The binder, an antibody Fv, covers a surface of the Martelella ApaG domain made mostly of β-strands, where hydrophobic side chains lie among histidines and acidic residues. All structures and binding outcomes described here are computed, not measured.

Target sequence: MLFCARTRDIEVKVEPLFQTDLSRPQDNCYVWSCSVEVINHGDRRICIVARHWHAADEFGLVRDFGDSATVIGQPVLDPGQHFQYRSAGPLKTPSGVMFGHCLMQMEDGELLEIALPGCSLDSPYAGHRMN

Starting design: VH: DVQLQESGPSLVKPSQTLSLTCSVTGDSDTNDLWSWIRKFPGNRLEYMGFVYSDGITIYNPSLKSRISITRDTSKNQYYLDLNSVTTEDTATYYCANHQSGYWGQGTLVTVSA VL: DIVLTQSPATLSVTPGNSVSLSCRASQSVDWLLHWYQQKSHESPRLLIKYAKNLASGIPSRFSGSGSGTDFTLSINSVETEDFGMYFCQQRKLPPYTFGGGTKLEIK

The predicted pose of the binder on its target:
């Protein structure tokens, strides 16, 4: 399942993968690994200044997702370049939603908030209507 | 430029559902967040929740059992439903675009018997 | 929820003087804080985004500073059109809460 969004010539792709071996459903622990790619399709250099990822569980409770595991190096992306990393985190319910944003700084100092695509996190324990 | 305008009833009776529409015109970025915010008498602002343009929603937990935010992308409209209202829900209701920081004009809704 | 405390609640100022408005967060919001102005019978207007960046069309007499938990909005040489309510909003963690506001009024 690949989720994509594009804002002002910046594309964000997210691929969540359920981690069956790390998850403990009997303990309400449902672990996801997310591959996130940011692609600069624009004509200006950008710098990734901050990343704020969140997950909402089935009860609507929102928590930071992978913030402690995220390496913030403030990568610089010239036109056509991309940056990819992985983050992981648990949910306390069999399903949830991942969302958030990256904050970018353009060469002229303009700050721009780039939203992640909203990602449905549906583990094998939540849904059984896959066709 | 993005323009937002709220519409709906100005008077709602207790226990009914408050239903409002946010109509959006002008240019917008893809995958925007569309928020509902209300201002109580006494100038307190409450963030109610948002919807992505793709339909995923996040609500303020204080309203979770009563709130629904939906969208119709073909009409570029976003909707707020608030169930089981009381006089404490009397407020000016705003829709807003998260990324641009533009707000609608606001619509006063009075909940009165 | 992240609580934002604005002080003072009311600030009386003579036009031409400078003022500073405070917003304090209950936990770090990094620099993810916006400032809004709301005049009577108008919708809120974005003044400052991300703690220190002027929004489009906002006069340079407005400035913002701070990070983490302590933020300041400054107005150099207040003009008569500046009177009204000022709110801070944190943008780090939903729900994206607001401060209680500071009323700027003529002395």

Residues are numbered sequentially along each chain, not by an antibody scheme. Each trial is compared with the reference, the best design so far, which is initially the starting design.

## Trial 1

Under light-chain Y50R, interaction with the target is predicted to be disfavoured. The tyrosine in CDR-L2 rests against target L103 and L111 and hydrogen-bonds to target E113, whereas the variant has no reliable modelled placement. Arginine could in principle pair with the glutamate, but probably replaces the ring poorly against the leucines.

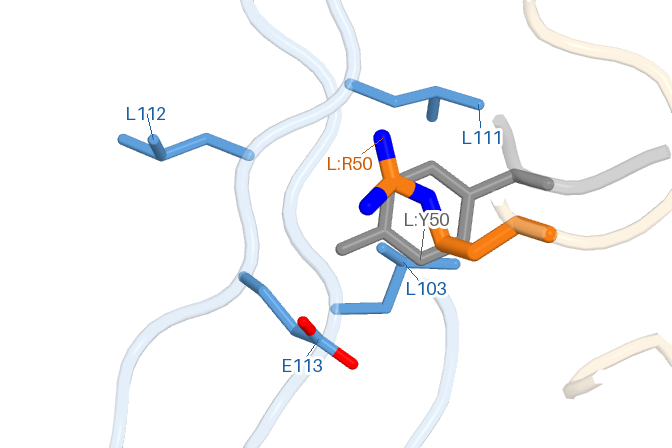
Light-chain Y50R near target L103, L111 and E113, with the old side chain gray, the new one orange and target residues blue. Only one of the repeated predictions is pictured each time, with dashes for its possible hydrogen bonds; the text counts only contacts that most of the models share.

## Trial 2

Predicted binding after light-chain P94R deteriorates sharply. The CDR-L3 proline sits against target H54, V62 and F99, and with arginine the complex cannot be modelled with confidence. A long, charged side chain is probably ill suited to this largely nonpolar site, and the loop may also need proline's rigidity.

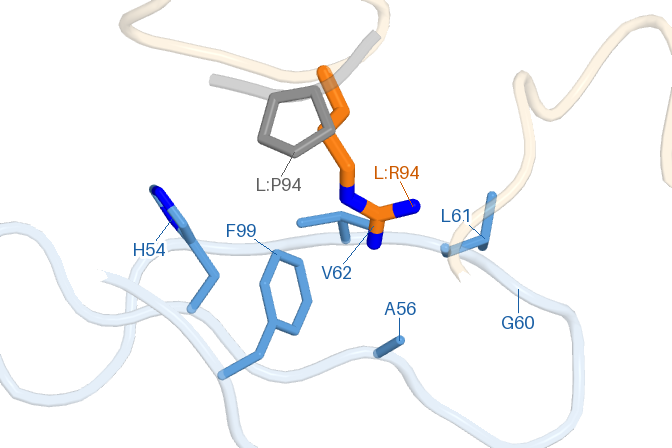
Light-chain P94R, laid onto the reference pose, near target H54, V62 and F99.

## Trial 3

With heavy-chain F50Y, computed binding goes down. The CDR-H2 phenylalanine contacts target F99, while the variant's position on the target is uncertain. The added hydroxyl may be awkward to accommodate in this aromatic contact, at least with the surrounding residues unchanged.

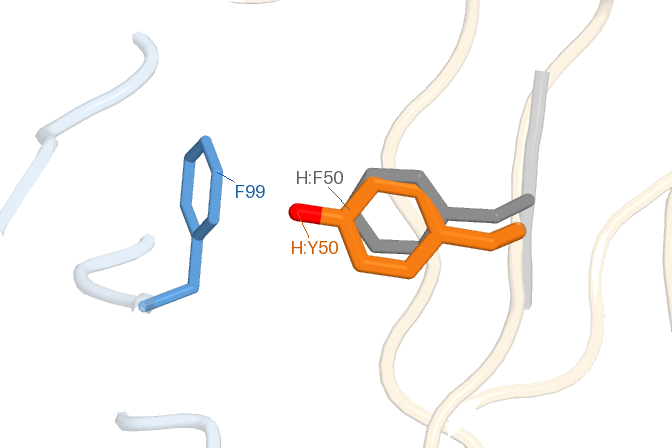
Heavy-chain F50Y beside target F99.

## Trial 4

Heavy-chain I56G leaves a much weaker predicted binder. The CDR-H2 isoleucine covers target V97 and G118, and no dependable binding arrangement emerges without it. Because a target glycine leaves the backbone exposed, the binder probably has to supply the nonpolar bulk here.

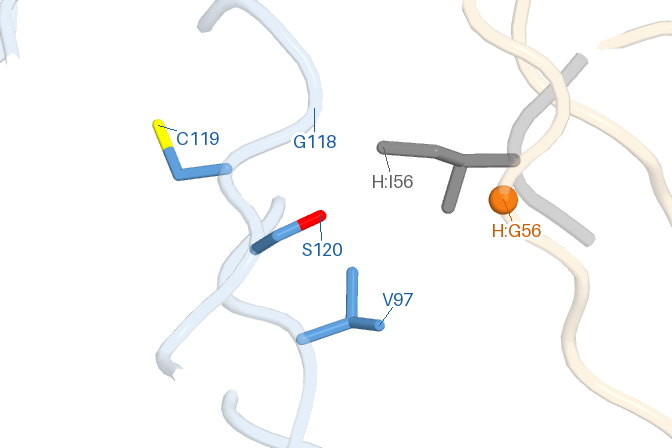
Heavy-chain I56G near target V97, G118 and C119.

## Trial 5

Combining heavy-chain L33Y and I56V with light-chain P94D greatly weakens predicted affinity. In the reference, heavy-chain L33 only grazes target A115, while the isoleucine and proline contact the hydrophobic stretch around target V97 and F99. The variant cannot be placed reliably. Shortening the isoleucine and putting a charge in place of proline are both plausible costs, but neither is isolated.

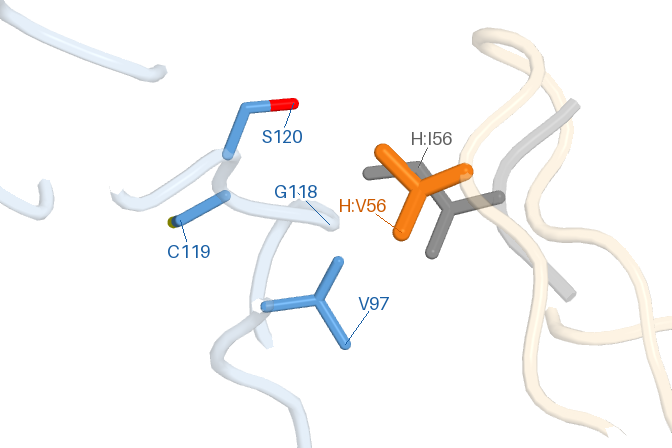
Heavy-chain I56V near target V97, G118 and C119.

## Trial 6

The light-chain W31N variant's predicted affinity increases. The CDR-L1 tryptophan lies against target A50 and L103, whereas asparagine makes no persistent contact. Elsewhere, heavy-chain N31 gains a hydrogen bond to the backbone of target A115. Removing the bulky ring may let the Fv settle more favourably, although the contacts do not establish this. The variant becomes the reference.

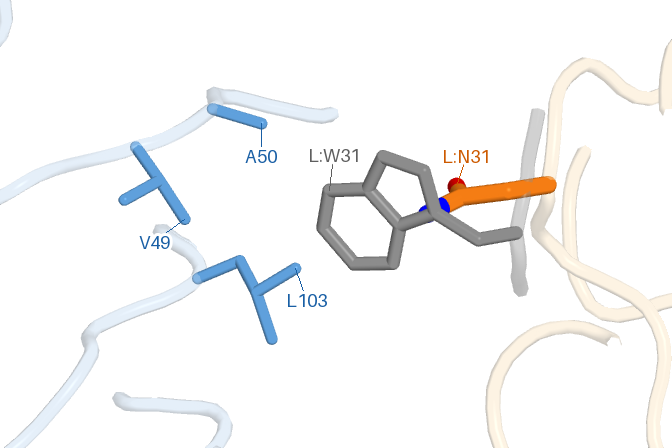
Light-chain W31N near target V49, A50 and L103.

## Trial 7

Under heavy-chain H98Y, the modelled interaction is disfavoured. Both side chains hydrogen-bond from CDR-H3 to target E113, and tyrosine also presses against it. However, heavy-chain Y52 loses its hydrogen bond to the backbone of target G100. The larger ring may shift the neighbouring loops, so that added local contact brings no net benefit.

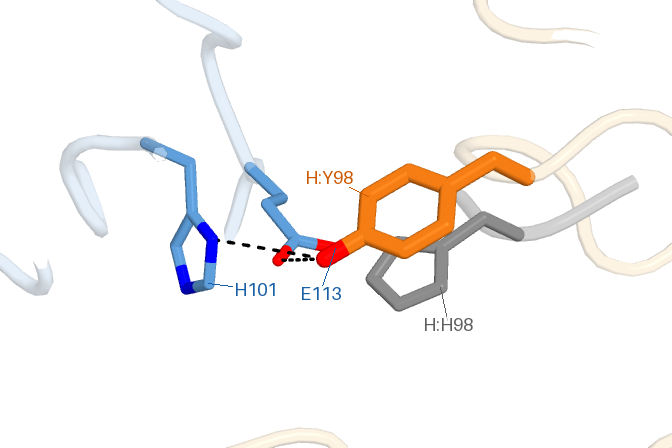
Heavy-chain H98Y near target H101 and E113.

## Trial 8

After heavy-chain Y52M with light-chain V29I and K92R, predicted binding improves greatly. Methionine keeps the tyrosine's contacts with target F99 and G118 but gives up the hydrogen bond to G100, so that bond appears dispensable. Light-chain position 29 has no lasting target contact in either form.

In CDR-L3, arginine retains the lysine's backbone hydrogen bond to target H54, and adds contact with target H52 and a salt bridge to D64. Its flat, charged guanidinium group suits a histidine beside an aspartate, though the gain cannot be assigned to any single change. All three enter the reference.

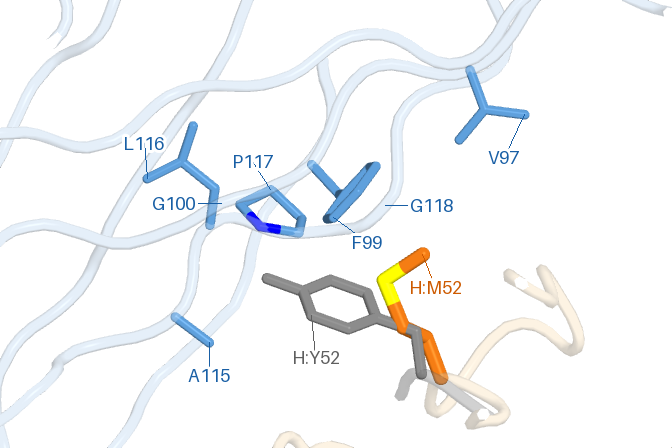
Heavy-chain Y52M near target F99, G100 and G118.

## Trial 9

With light-chain D30H, N31F and K49Y, computed binding goes down. Position 30 loses a marginal contact with target H52, and position 31 goes from brushing target L103 and L111 to brushing only L103. Framework position 49 trades a salt bridge with target E110 for contact with L111. Losing that charge pair may contribute, as may restoring a ring at position 31.

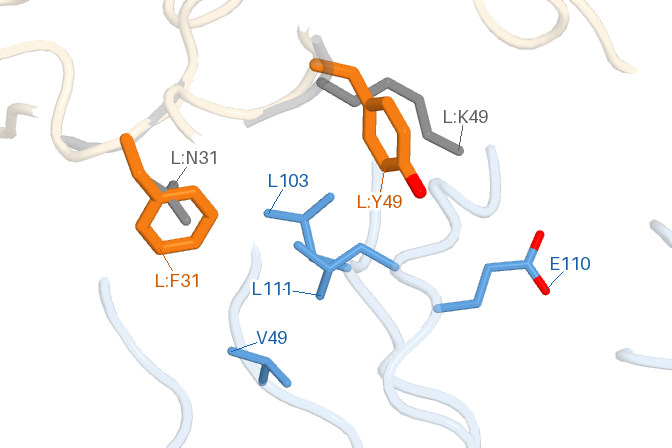
Light-chain N31F and K49Y near target L103, E110 and L111.

## Trial 10

Light-chain L93V leaves an about equally good predicted binder. Valine contacts target H54 as leucine does, suggesting that either aliphatic side chain serves. Light-chain N53 loses contact with target L111, and light-chain P94 with target V62, at no evident cost. The reference keeps leucine.

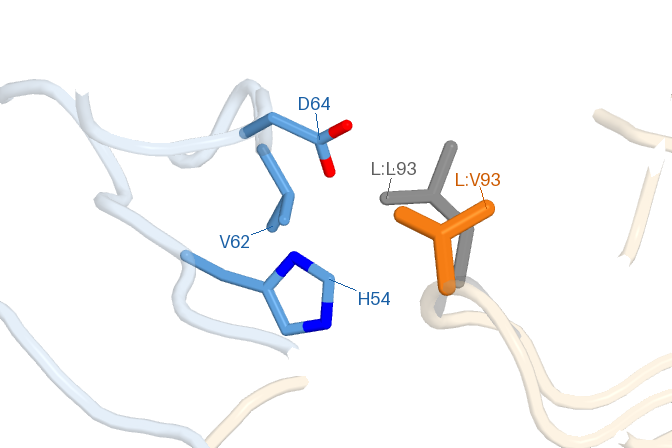
Light-chain L93V near target H54, V62 and D64.

## Trial 11

Heavy-chain N31F with light-chain N31R and R92N greatly weakens predicted affinity. Heavy-chain position 31 exchanges a hydrogen bond to the backbone of target R6 for glancing contact with R8 and L112. Light-chain R31 only skims target L111. Light-chain N92 keeps the backbone bond to target H54 but loses H52 and the D64 salt bridge.

Heavy-chain T30 now contacts target R8, and heavy-chain Q99 hydrogen-bonds to target T7. These gains apparently do not offset the lost polar interactions.

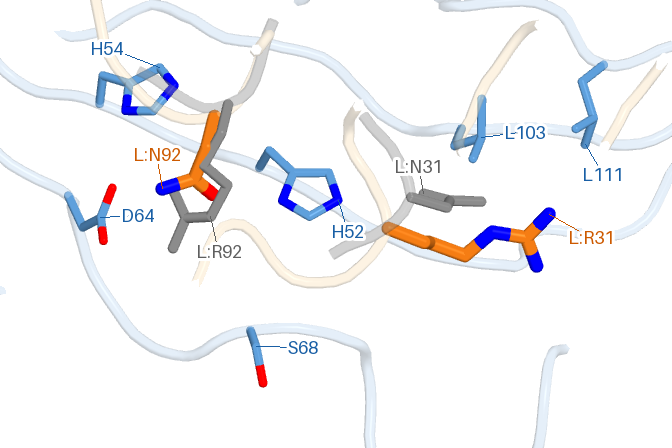
Light-chain R92N and N31R near target H52, H54, D64 and L111.

## Trial 12

Predicted affinity decreases for the variant carrying heavy-chain D29N with light-chain L32W and R92Y. Heavy-chain position 29 loses contact with target T7, while light-chain W32 meets target H52 as leucine did. Light-chain Y92 makes backbone hydrogen bonds to target H52 and H54, lies against H52 and D64, and hydrogen-bonds to D64. Light-chain L93 also reaches target V62. Despite these contacts, the salt bridge is gone, which may contribute to the decline.

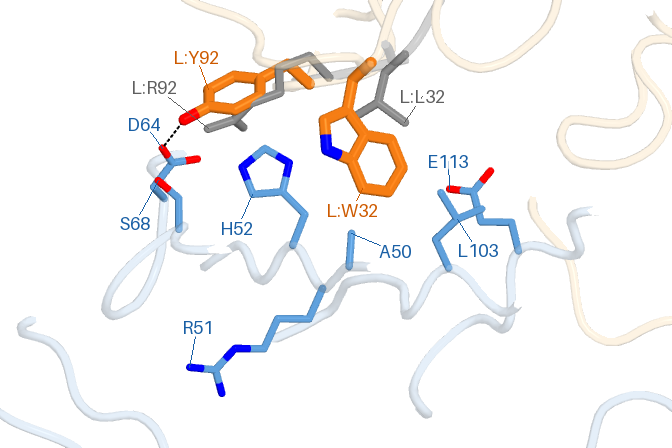
Light-chain R92Y and L32W near target H52, D64 and L103.

## Trial 13

Under heavy-chain N31Y with light-chain Y50R and R92K, interaction is predicted to be strongly disfavoured. The variant has no trustworthy placement. The replaced residues respectively engage the backbone of target R6, the L103, L111 and E113 patch, and H52, H54 and D64. Light-chain Y50R is unfavourable alone in trial 1, so it probably accounts for part of the loss.

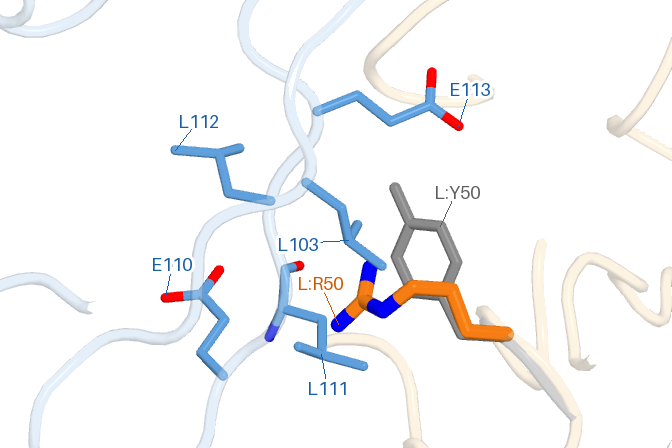
Light-chain Y50R, laid onto the reference pose, near target L103, L111 and E113.

## Trial 14

Predicted binding after heavy-chain I56V and Q99E with light-chain L32K deteriorates sharply. In the reference, these positions contact target V97, G118 and C119, target E113, and target H52, respectively; the variant's contacts cannot be determined with confidence. Valine offers less reach, glutamate could repel target E113, and lysine brings charge into a nonpolar contact. Their separate effects are unresolved.

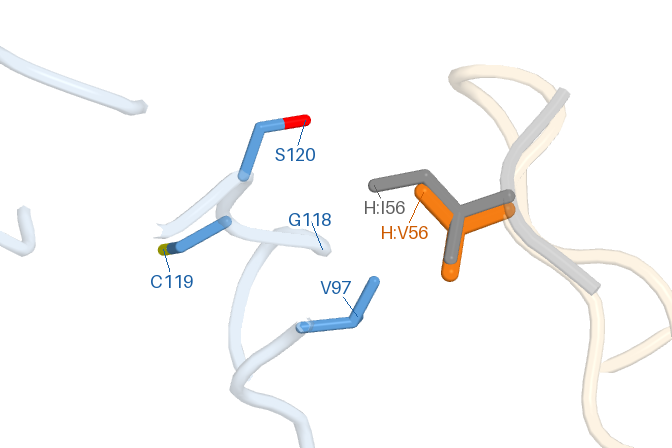
Heavy-chain I56V, laid onto the reference pose, near target V97, G118 and C119.

## Trial 15

With heavy-chain F50Y and D54T and light-chain L32Y, computed binding stays about level. Heavy-chain Y50 retains contact with target F99, and position 54 remains at the fringe of target G118. Light-chain Y32 keeps target H52, adds H101 and L103, and hydrogen-bonds to H101, while light-chain N53 loses target L111.

Since heavy-chain F50Y is unfavourable alone in trial 3, either these new contacts compensate or the updated reference tolerates it better. The changes are not carried forward.

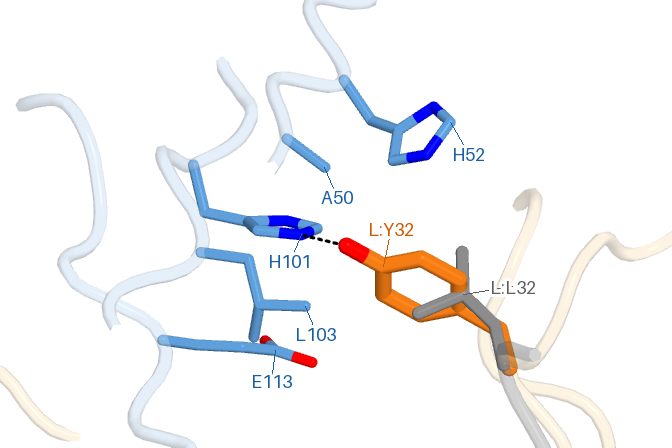
Light-chain L32Y near target H52, H101 and L103.

## Trial 16

Light-chain R92Y alone leaves a much weaker predicted binder. Tyrosine keeps the backbone hydrogen bond to target H54, but loses H52 and replaces the D64 salt bridge with a neutral hydrogen bond. This isolated change supports the importance of arginine's charge and shape. The milder decline in trial 12 suggests that the accompanying changes there partly compensate.

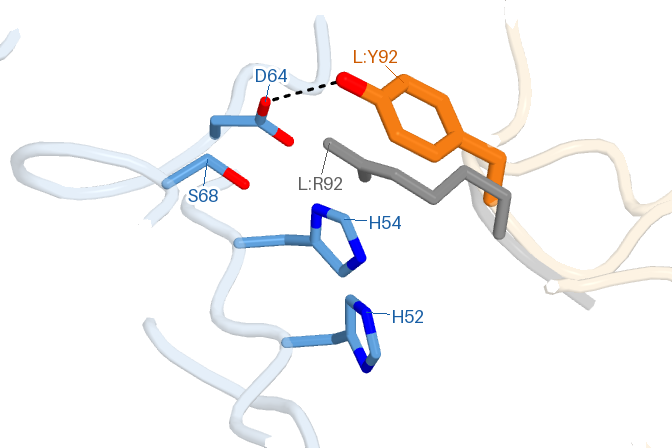
Light-chain R92Y near target H52, H54 and D64.

## What the target wants

The best design overall comes from trial 8 and is predicted to bind far better than the start, with a confidently modelled interface. It carries heavy-chain Y52M and light-chain V29I, W31N and K92R.

Final design: VH: DVQLQESGPSLVKPSQTLSLTCSVTGDSDTNDLWSWIRKFPGNRLEYMGFVMSDGITIYNPSLKSRISITRDTSKNQYYLDLNSVTTEDTATYYCANHQSGYWGQGTLVTVSA VL: DIVLTQSPATLSVTPGNSVSLSCRASQSIDNLLHWYQQKSHESPRLLIKYAKNLASGIPSRFSGSGSGTDFTLSINSVETEDFGMYFCQQRRLPPYTFGGGTKLEIK

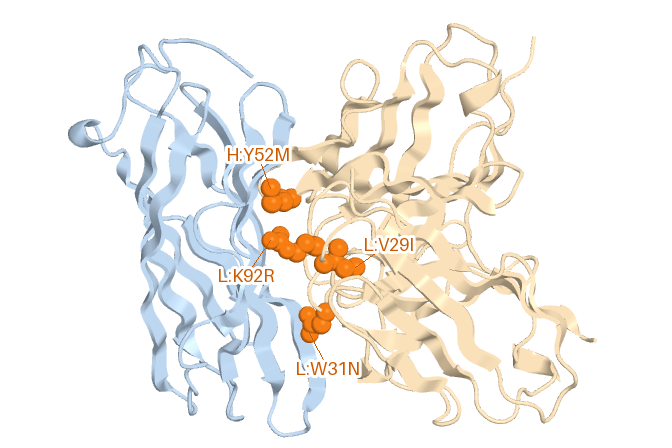
The final complex, with the target pale blue, the binder pale orange and side chains that differ from the start as orange spheres.

The predictions favour nonpolar cover over target V97, F99 and G118, supplied by heavy-chain F50, M52, I56 and I58 and light-chain P94. They also favour positive partners for the target's acids: light-chain R92 at D64 and, less directly tested, light-chain K49 at E110 and R91 at E113. Light-chain Y50 suits the spot where target L103 and L111 adjoin E113, offering both a ring and a hydroxyl. Heavy-chain N31 supplies a hydrogen bond to the target R6 backbone.

At light-chain position 31, the predictions prefer a small polar residue to a bulky one, while light-chain position 93 accepts leucine or valine. They argue against shrinking heavy-chain I56, enlarging heavy-chain H98 to tyrosine, placing charge at light-chain positions 50 or 94, and exchanging light-chain R92 for a neutral residue, even one that still hydrogen-bonds to target D64.